The target was a DUF4920 domain-containing protein from Verrucomicrobiota, possibly a single domain of it, and the binder was a nanobody.

Target sequence: MRITLLLPLCLFLVTGCHHAPRNVLGKPPRGPQYSILSIKAGTTPPQVCLRGVMIEKCPVAGCWFRLRDSTGVIKVDTKAAGFVVVNVPVQQTLTVAGKVALDGDDVVIQASGIRY

Starting nanobody: QVQLVETGGGLVQPGGSLRLSCTASGFLVSIRSMTWYRQAPGKQRELVAVIMSRGSSPNYTDSVRGRFTISRDNTKNMVYLQMNSLKPEDTAVYYCNVNRHKSWGQGTQVTVSS

Predicted complex (target, then binder):
Amino acid sequence: MRITLLLPLCLFLVTGCHHAPRNVLGKPPRGPQYSILSIKAGTTPPQVCLRGVMIEKCPVAGCWFRLRDSTGVIKVDTKAAGFVVVNVPVQQTLTVAGKVALDGDDVVIQASGIRY
Amino acid sequence: QVQLVETGGGLVQPGGSLRLSCTASGFLVSIRSMTWYRQAPGKQRELVAVIMSRGSSPNYTDSVRGRFTISRDNTKNMVYLQMNSLKPEDTAVYYCNVNRHKSWGQGTQVTVSS
Repeated sequence: MRITLLLPLCLFLVTGCHHAPRNVLGKPPRGPQYSILSIKAGTTPPQVCLRGVMIEKCPVAGCWFRLRDSTGVIKVDTKAAGFVVVNVPVQQTLTVAGKVALDGDDVVIQASGIRY
Repeated sequence: QVQLVETGGGLVQPGGSLRLSCTASGFLVSIRSMTWYRQAPGKQRELVAVIMSRGSSPNYTDSVRGRFTISRDNTKNMVYLQMNSLKPEDTAVYYCNVNRHKSWGQGTQVTVSS
């Protein structure tokens, strides 16, 4: 009786632990998700989350990638966060958190972290 | 003072095409991101498309991707929305705007109806 009552609670906590570092790089993404369209239109907060498919990445160092959602494509830069995406396969769906920034005339995401 | 004038709306049958124009004054479209919005009766204004000041491919809301094309003519200081394969769901007042500008033009009515 008492064992079964505690086991469900412990299993809930243990389930959370097995996801941690394998599928997260940098800081775990948190917060509401925005479309690439809204980010490029300048209608979002400066810190955003977004979800999409990695369609292209830097072939050398993995310090940037391109993310596609249903509204378009955006470049994601990982240099400032200190992680690379060499081991994340193209076509992977992932969630990105980061800061909206300008790279010349382009709007880019300076990533703080990803989850895949 | 920023002014935006939308033209080119009208009544069209489903499957038809329209080209909307946005004439800008008080700023250069060549150095600003430009947007198209629309507002259907009883709905909130929604983003349709954005074109960045340089280089990048435009972005579109999902429901218009593949049917609408945003473009600009920097020499005329104009922005366009080419609308193809129009559907009744595209019926709305269309507005252009520039990033962070709070005022709206009169808009141009697009009605897609049999």

The site comprised a short target helix bearing Ile36, Leu37, Ser38, Lys40 and Ala41, the following Gly42 and Thr43, and the stretches Ser70 to Gly72 and Leu102 to Val107. Numbering is sequential along each chain, not by antibody convention. All structures and binding changes were computed, and none was checked by experiment.

## Step 1: V50L+M52Y

In the binder's CDR2, Val50 rested against target Leu37, Lys40 and Ala41, and Met52 against target Lys40 and Val107. Enlarging both was expected to reduce affinity. The variant could not be placed reliably, so crowding against the helix was only a possible explanation.

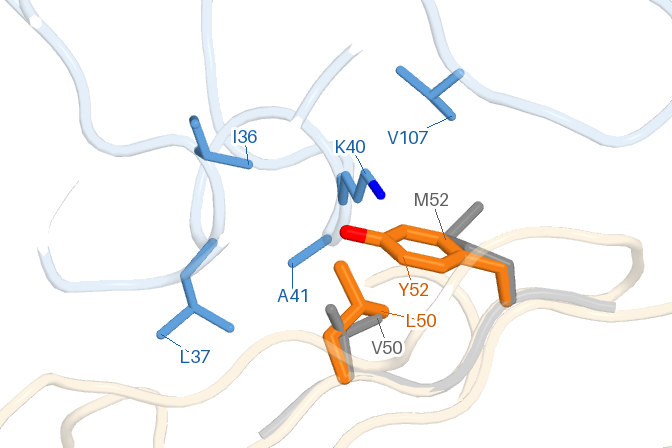
V50L+M52Y laid onto the earlier pose, with old side chains gray, new ones orange and target residues, including Leu37, Lys40 and Val107, blue. Each close-up shows one of several predicted models, with close polar atoms joined by dashes; the text follows the consensus of the predictions, so the two can differ.

## Step 2: S56H+N59Y

CDR2 Ser56 hydrogen-bonded to target Asp106, while Asn59 lay against target Leu37 and Lys40, hydrogen-bonding to that lysine and the Thr71 backbone. The pair was expected to reduce affinity. No dependable pose emerged; perhaps the rings fitted poorly where small polar groups had been.

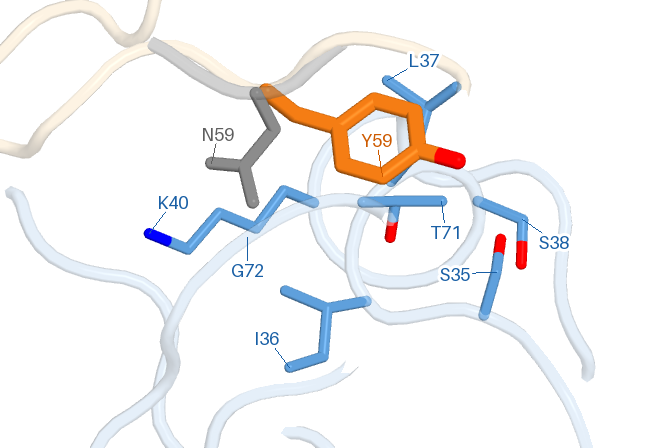
N59Y overlaid on the earlier pose, near target Leu37, Lys40 and Thr71.

## Step 3: L28P+N99P

CDR1 Leu28 had no lasting target contact, and CDR3 Asn99 only grazed target Ala41 and Gly42. The prolines were expected to enhance affinity, and this variant became the baseline. Pro99 settled against target Ala41, while Pro28 stayed off the interface. A nonpolar ring plausibly suited alanine's methyl group, though either proline might have helped by stiffening its loop.

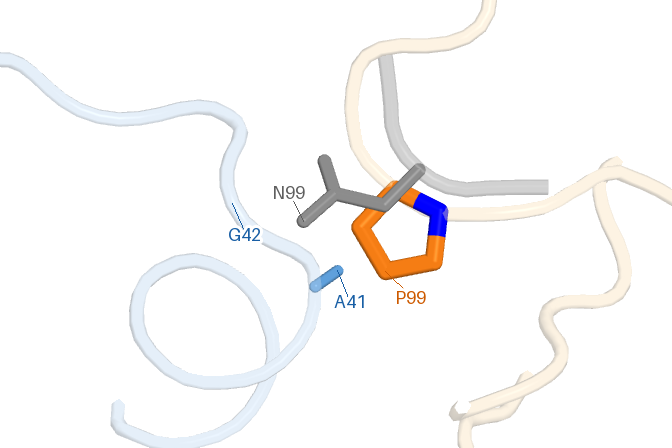
N99P beside target Ala41 and Gly42.

## Step 4: R32K+V50I+N59Y

CDR1 Arg32 brushed target Asp105. Binder Val50 and Asn59 both leaned on target Leu37 and Lys40, with Asn59 retaining its hydrogen bonds. A large reduction in affinity was expected, and no convincing complex formed. Added bulk against the helix was again a suspect.

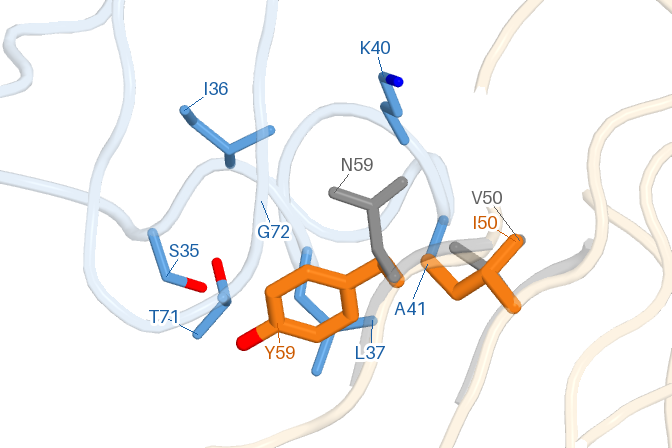
V50I+N59Y superimposed on the earlier pose, near target Leu37, Lys40 and Thr71.

## Step 5: R32E+S33H+S53H

Target Asp105 lightly touched binder Arg32 and was held by CDR1 Ser33 and CDR2 Ser53 through backbone and side-chain hydrogen bonds. These mutations were expected to reduce affinity sharply. The pose was uncertain, but histidines probably could not reproduce the serines' compact grip, and glutamate may have repelled the aspartate.

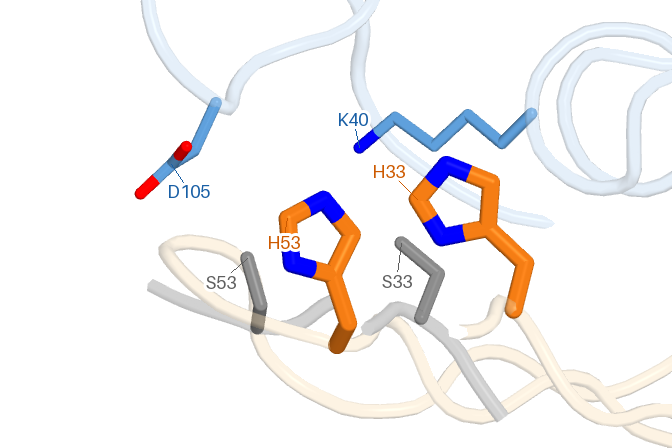
S33H+S53H with target Lys40 and Asp105.

## Step 6: T35N+S53M

CDR1 Thr35 sat against target Ala41, and binder Ser53 gripped target Asp105. Affinity was expected to fall. Binder Asn35 kept the Ala41 contact and bonded to its backbone, and binder Ser56 picked up a hydrogen bond to target Asp106, but Met53 found no stable partner. Losing the serine's bonds apparently outweighed those gains.

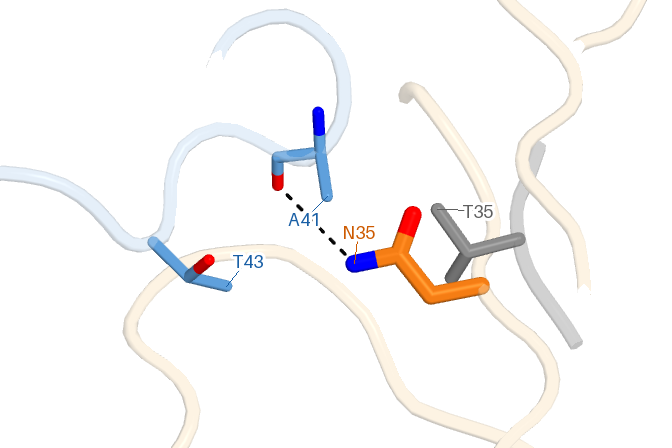
T35N near target Ala41 and Thr43.

## Step 7: V50M+M52L

Binder Val50 met target Leu37 and Lys40, while Met52 spanned target Lys40, Asp105 and Val107. Although both stayed hydrophobic, the change was expected to reduce affinity greatly. No trustworthy pose showed why, but side-chain shape probably mattered here.

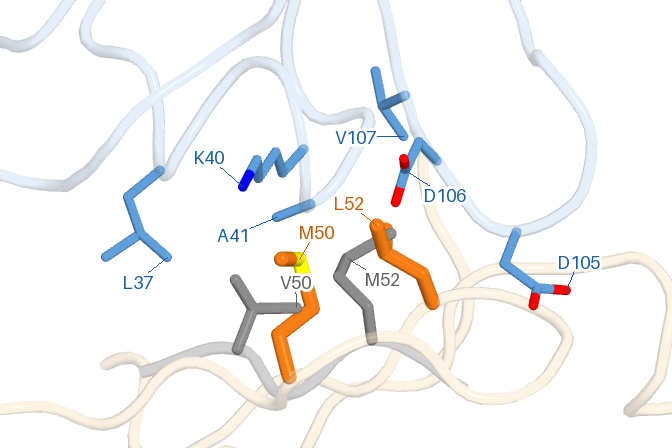
V50M+M52L among target Leu37, Lys40, Asp105 and Val107.

## Step 8: R54K+S56E+N59L

In CDR2, Arg54 skimmed target Asp103 through Asp106, Ser56 just reached target Lys40, and Asn59 hydrogen-bonded to target Lys40 and Thr71. Together the mutations were expected to enhance affinity, and all were carried forward.

Glu56 formed a salt bridge with target Lys40, Leu59 nestled among target Ile36, Leu37, Lys40, Thr71 and Gly72, and Lys54 merely grazed target Asp106. Elsewhere, binder Asp62 gained a hydrogen bond to target Ser70, and binder Arg100 met target Leu102. Leucine likely filled a largely nonpolar patch while glutamate took over the lysine's charged tip, though neither contribution was isolated.

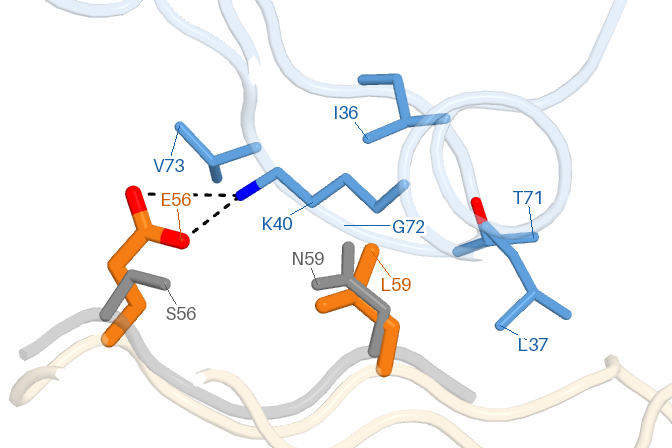
S56E+N59L with target Ile36, Leu37, Lys40 and Thr71.

## Step 9: M52Q+E56S

Binder Met52 lay against target Lys40, whose charge was paired with binder Glu56. Replacing both was expected to reduce affinity substantially. The variant had no reliable placement, perhaps because the lysine lost its nonpolar cover and its countercharge together.

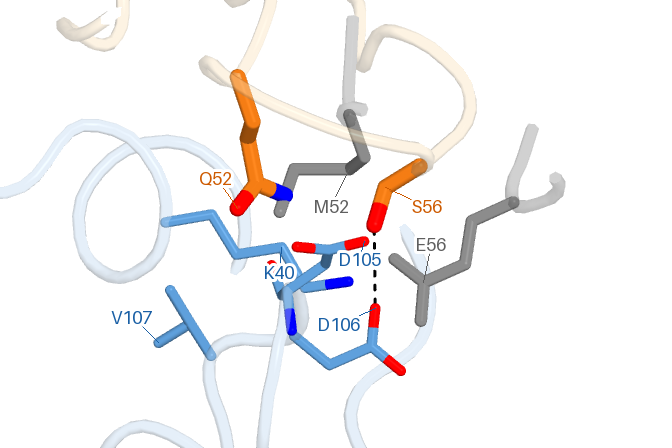
M52Q+E56S near target Lys40, Asp105 and Val107.

## Step 10: T35V+H101N

Binder Thr35 touched target Ala41, whereas CDR3 His101 had no consistent partner. Enhanced affinity was expected, making this the new baseline. Val35 stayed on target Ala41, Asn101 remained free, and framework Leu47 gained contact with target Thr43. Exchanging a hydroxyl for a methyl probably suited the alanine, although an indirect effect of H101N remained possible.

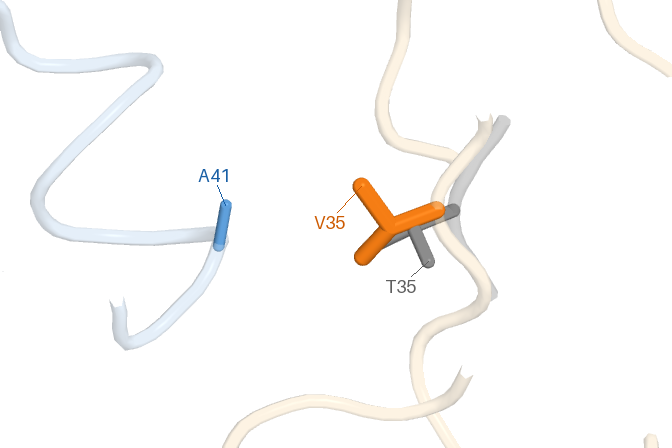
T35V against target Ala41.

## Step 11: S33N+S53R

Both binder serines hydrogen-bonded to target Asp105. Their replacement was expected to reduce affinity steeply. Arg53 did form a salt bridge with that aspartate, which binder Lys54 now also touched, but Asn33 only brushed target Lys40. Binder Glu56 came near the like-charged target Asp106, and binder Arg100 left target Leu102. Charge pairing seemed a poor substitute for the serines' hydrogen bonds.

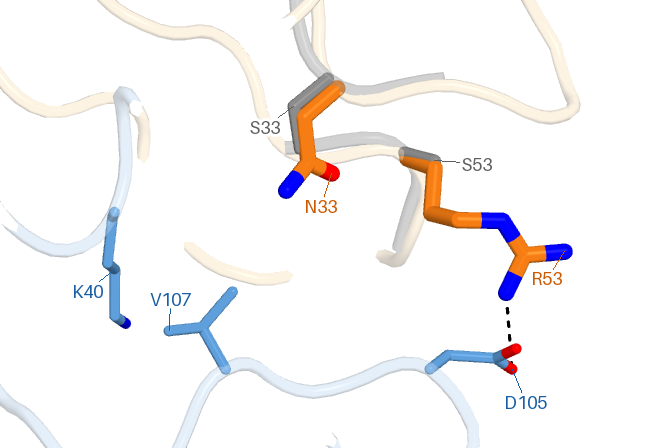
S33N+S53R with target Lys40, Asp105 and Val107.

## Step 12: V35T+K54G+L59H

Binder Val35 covered target Ala41, Lys54 hardly reached target Asp106, and Leu59 filled the patch between the target's helix and Thr71. The expected reduction in affinity was large, with no credible pose. Making nonpolar contacts more polar was a likely cause, and glycine may have loosened CDR2.

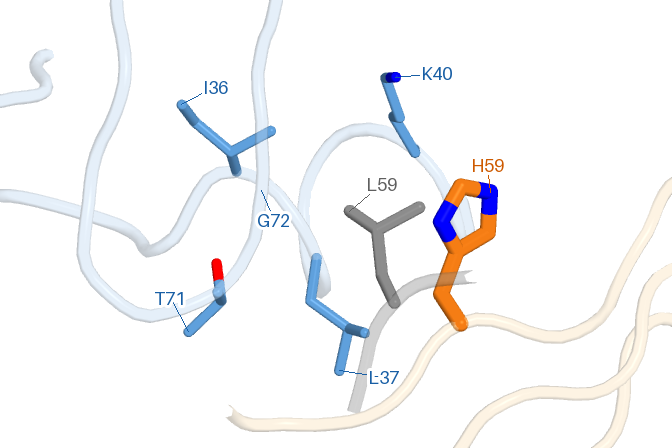
L59H among target Ile36, Leu37, Lys40 and Thr71.

## Step 13: E56G+L59H

Binder Glu56 paired with target Lys40, and Leu59 rested on that lysine and the neighboring patch. This combination was also expected to reduce affinity strongly. The pose was unresolved, but losing both the salt bridge and leucine's fit offered a reasonable explanation.

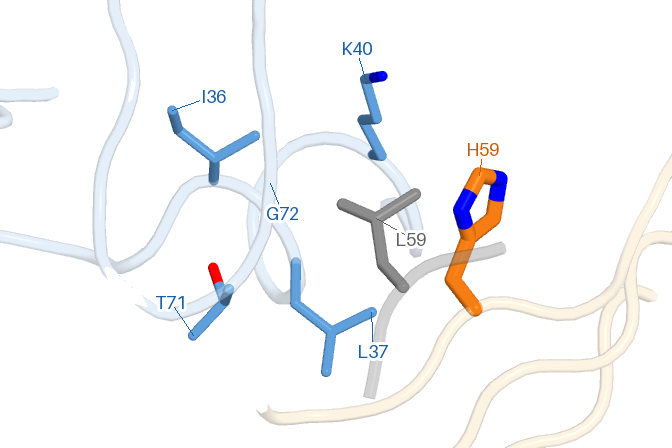
L59H beside target Leu37, Lys40 and Gly72.

## Step 14: S33N+L59H

Binder Ser33 held target Asp105, and Leu59 occupied the patch around target Leu37. Affinity was expected to drop greatly. The nanobody shifted: Asn33 bonded to the target's Ala41 backbone, and His59 retained only target Lys40. Binder Asp62 gained packing and a backbone hydrogen bond with target Ser70, but binder Val35 and Leu47 lost target Ala41, Leu47 also lost target Thr43, and binder Glu56 approached the negative target Asp106. The new bonds apparently could not repay the lost packing.

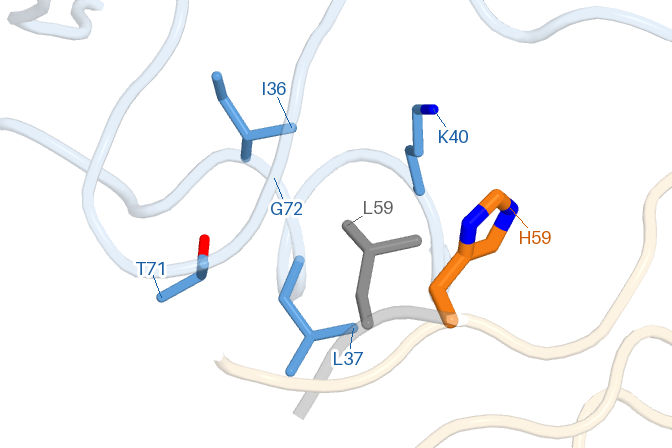
L59H with target Ile36, Lys40 and Thr71.

## Step 15: V35T+E56G

Binder Val35 contacted target Ala41, and Glu56 bridged to target Lys40. The mutations were expected to reduce affinity. Thr35 still touched the alanine, but Gly56 had no partner and binder Leu47 lost target Thr43. Both losses probably contributed. The milder outcome than in step 13, which shared E56G, suggested that L59H cost more than V35T.

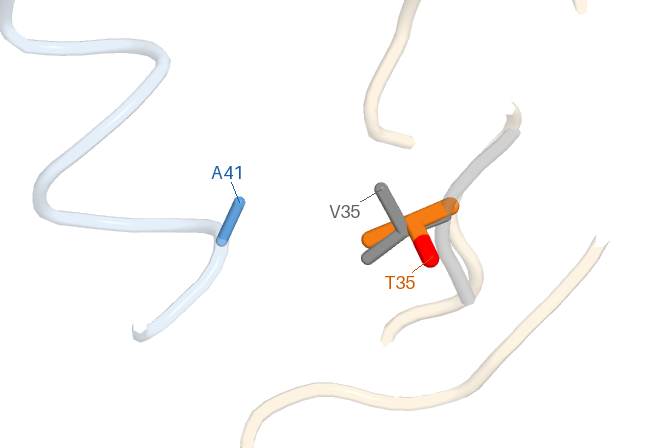
V35T next to target Ala41.

## Step 16: S33H+M52Y+L59S

Binder Ser33 bonded to target Asp105, Met52 covered target Lys40, and Leu59 filled the adjoining patch. A severe reduction in affinity was expected. No pose could be trusted, though the rings may have crowded their sites while serine left the patch unfilled.

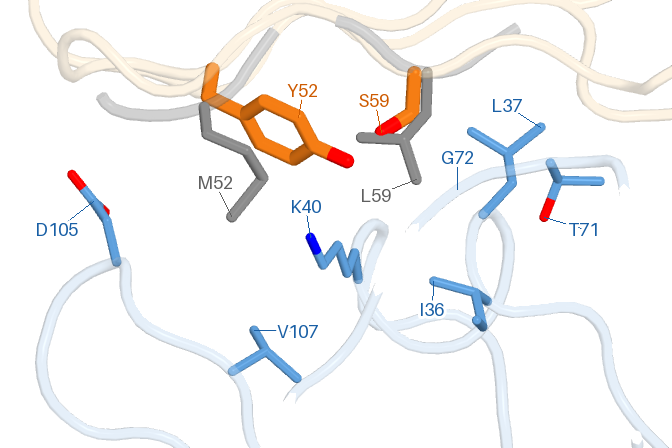
M52Y+L59S near target Leu37, Lys40, Thr71 and Val107.

## The resulting design

The best design was the baseline from step 10, carrying L28P+T35V+R54K+S56E+N59L+N99P+H101N. Together these mutations were expected to enhance affinity greatly over the start, with moderate confidence in the modelled interface.

Final nanobody: QVQLVETGGGLVQPGGSLRLSCTASGFPVSIRSMVWYRQAPGKQRELVAVIMSKGESPLYTDSVRGRFTISRDNTKNMVYLQMNSLKPEDTAVYYCNVPRNKSWGQGTQVTVSS

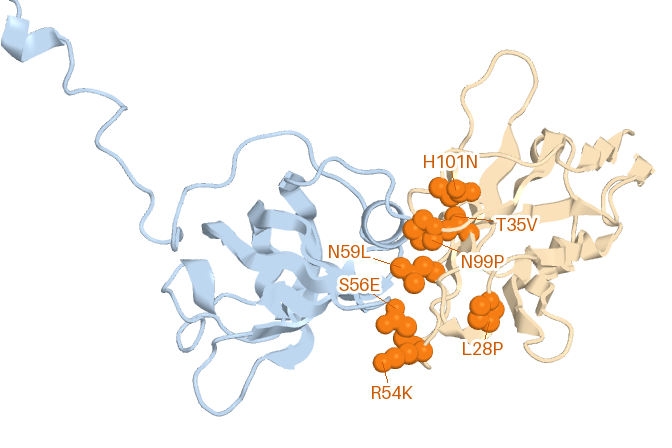
The final complex, with the target pale blue, the binder pale orange and side chains differing from the start as orange spheres.

## What the target favored

The predictions favored nonpolar side chains fitted closely to the target helix: binder Val35 and Pro99 on target Ala41, Leu47 and Val50 across target Leu37 and Ala41, and Leu59 reaching from target Ile36 to Thr71. Target Lys40 was best served by packing from binder Met52 and Leu59 plus the negative charge of Glu56. Target Asp105 preferred the small hydrogen-bonding binder residues Ser33 and Ser53. At the edges, binder Asp62 and Arg65 bonded to target Ser70, and Arg100 lay on target Gly42 and Leu102.

The predictions disfavored enlarging binder positions 33, 50 or 53, replacing Met52, removing the acid at 56, and putting polar or aromatic residues at 59. Because every step combined mutations, these preferences remained inferences about individual positions.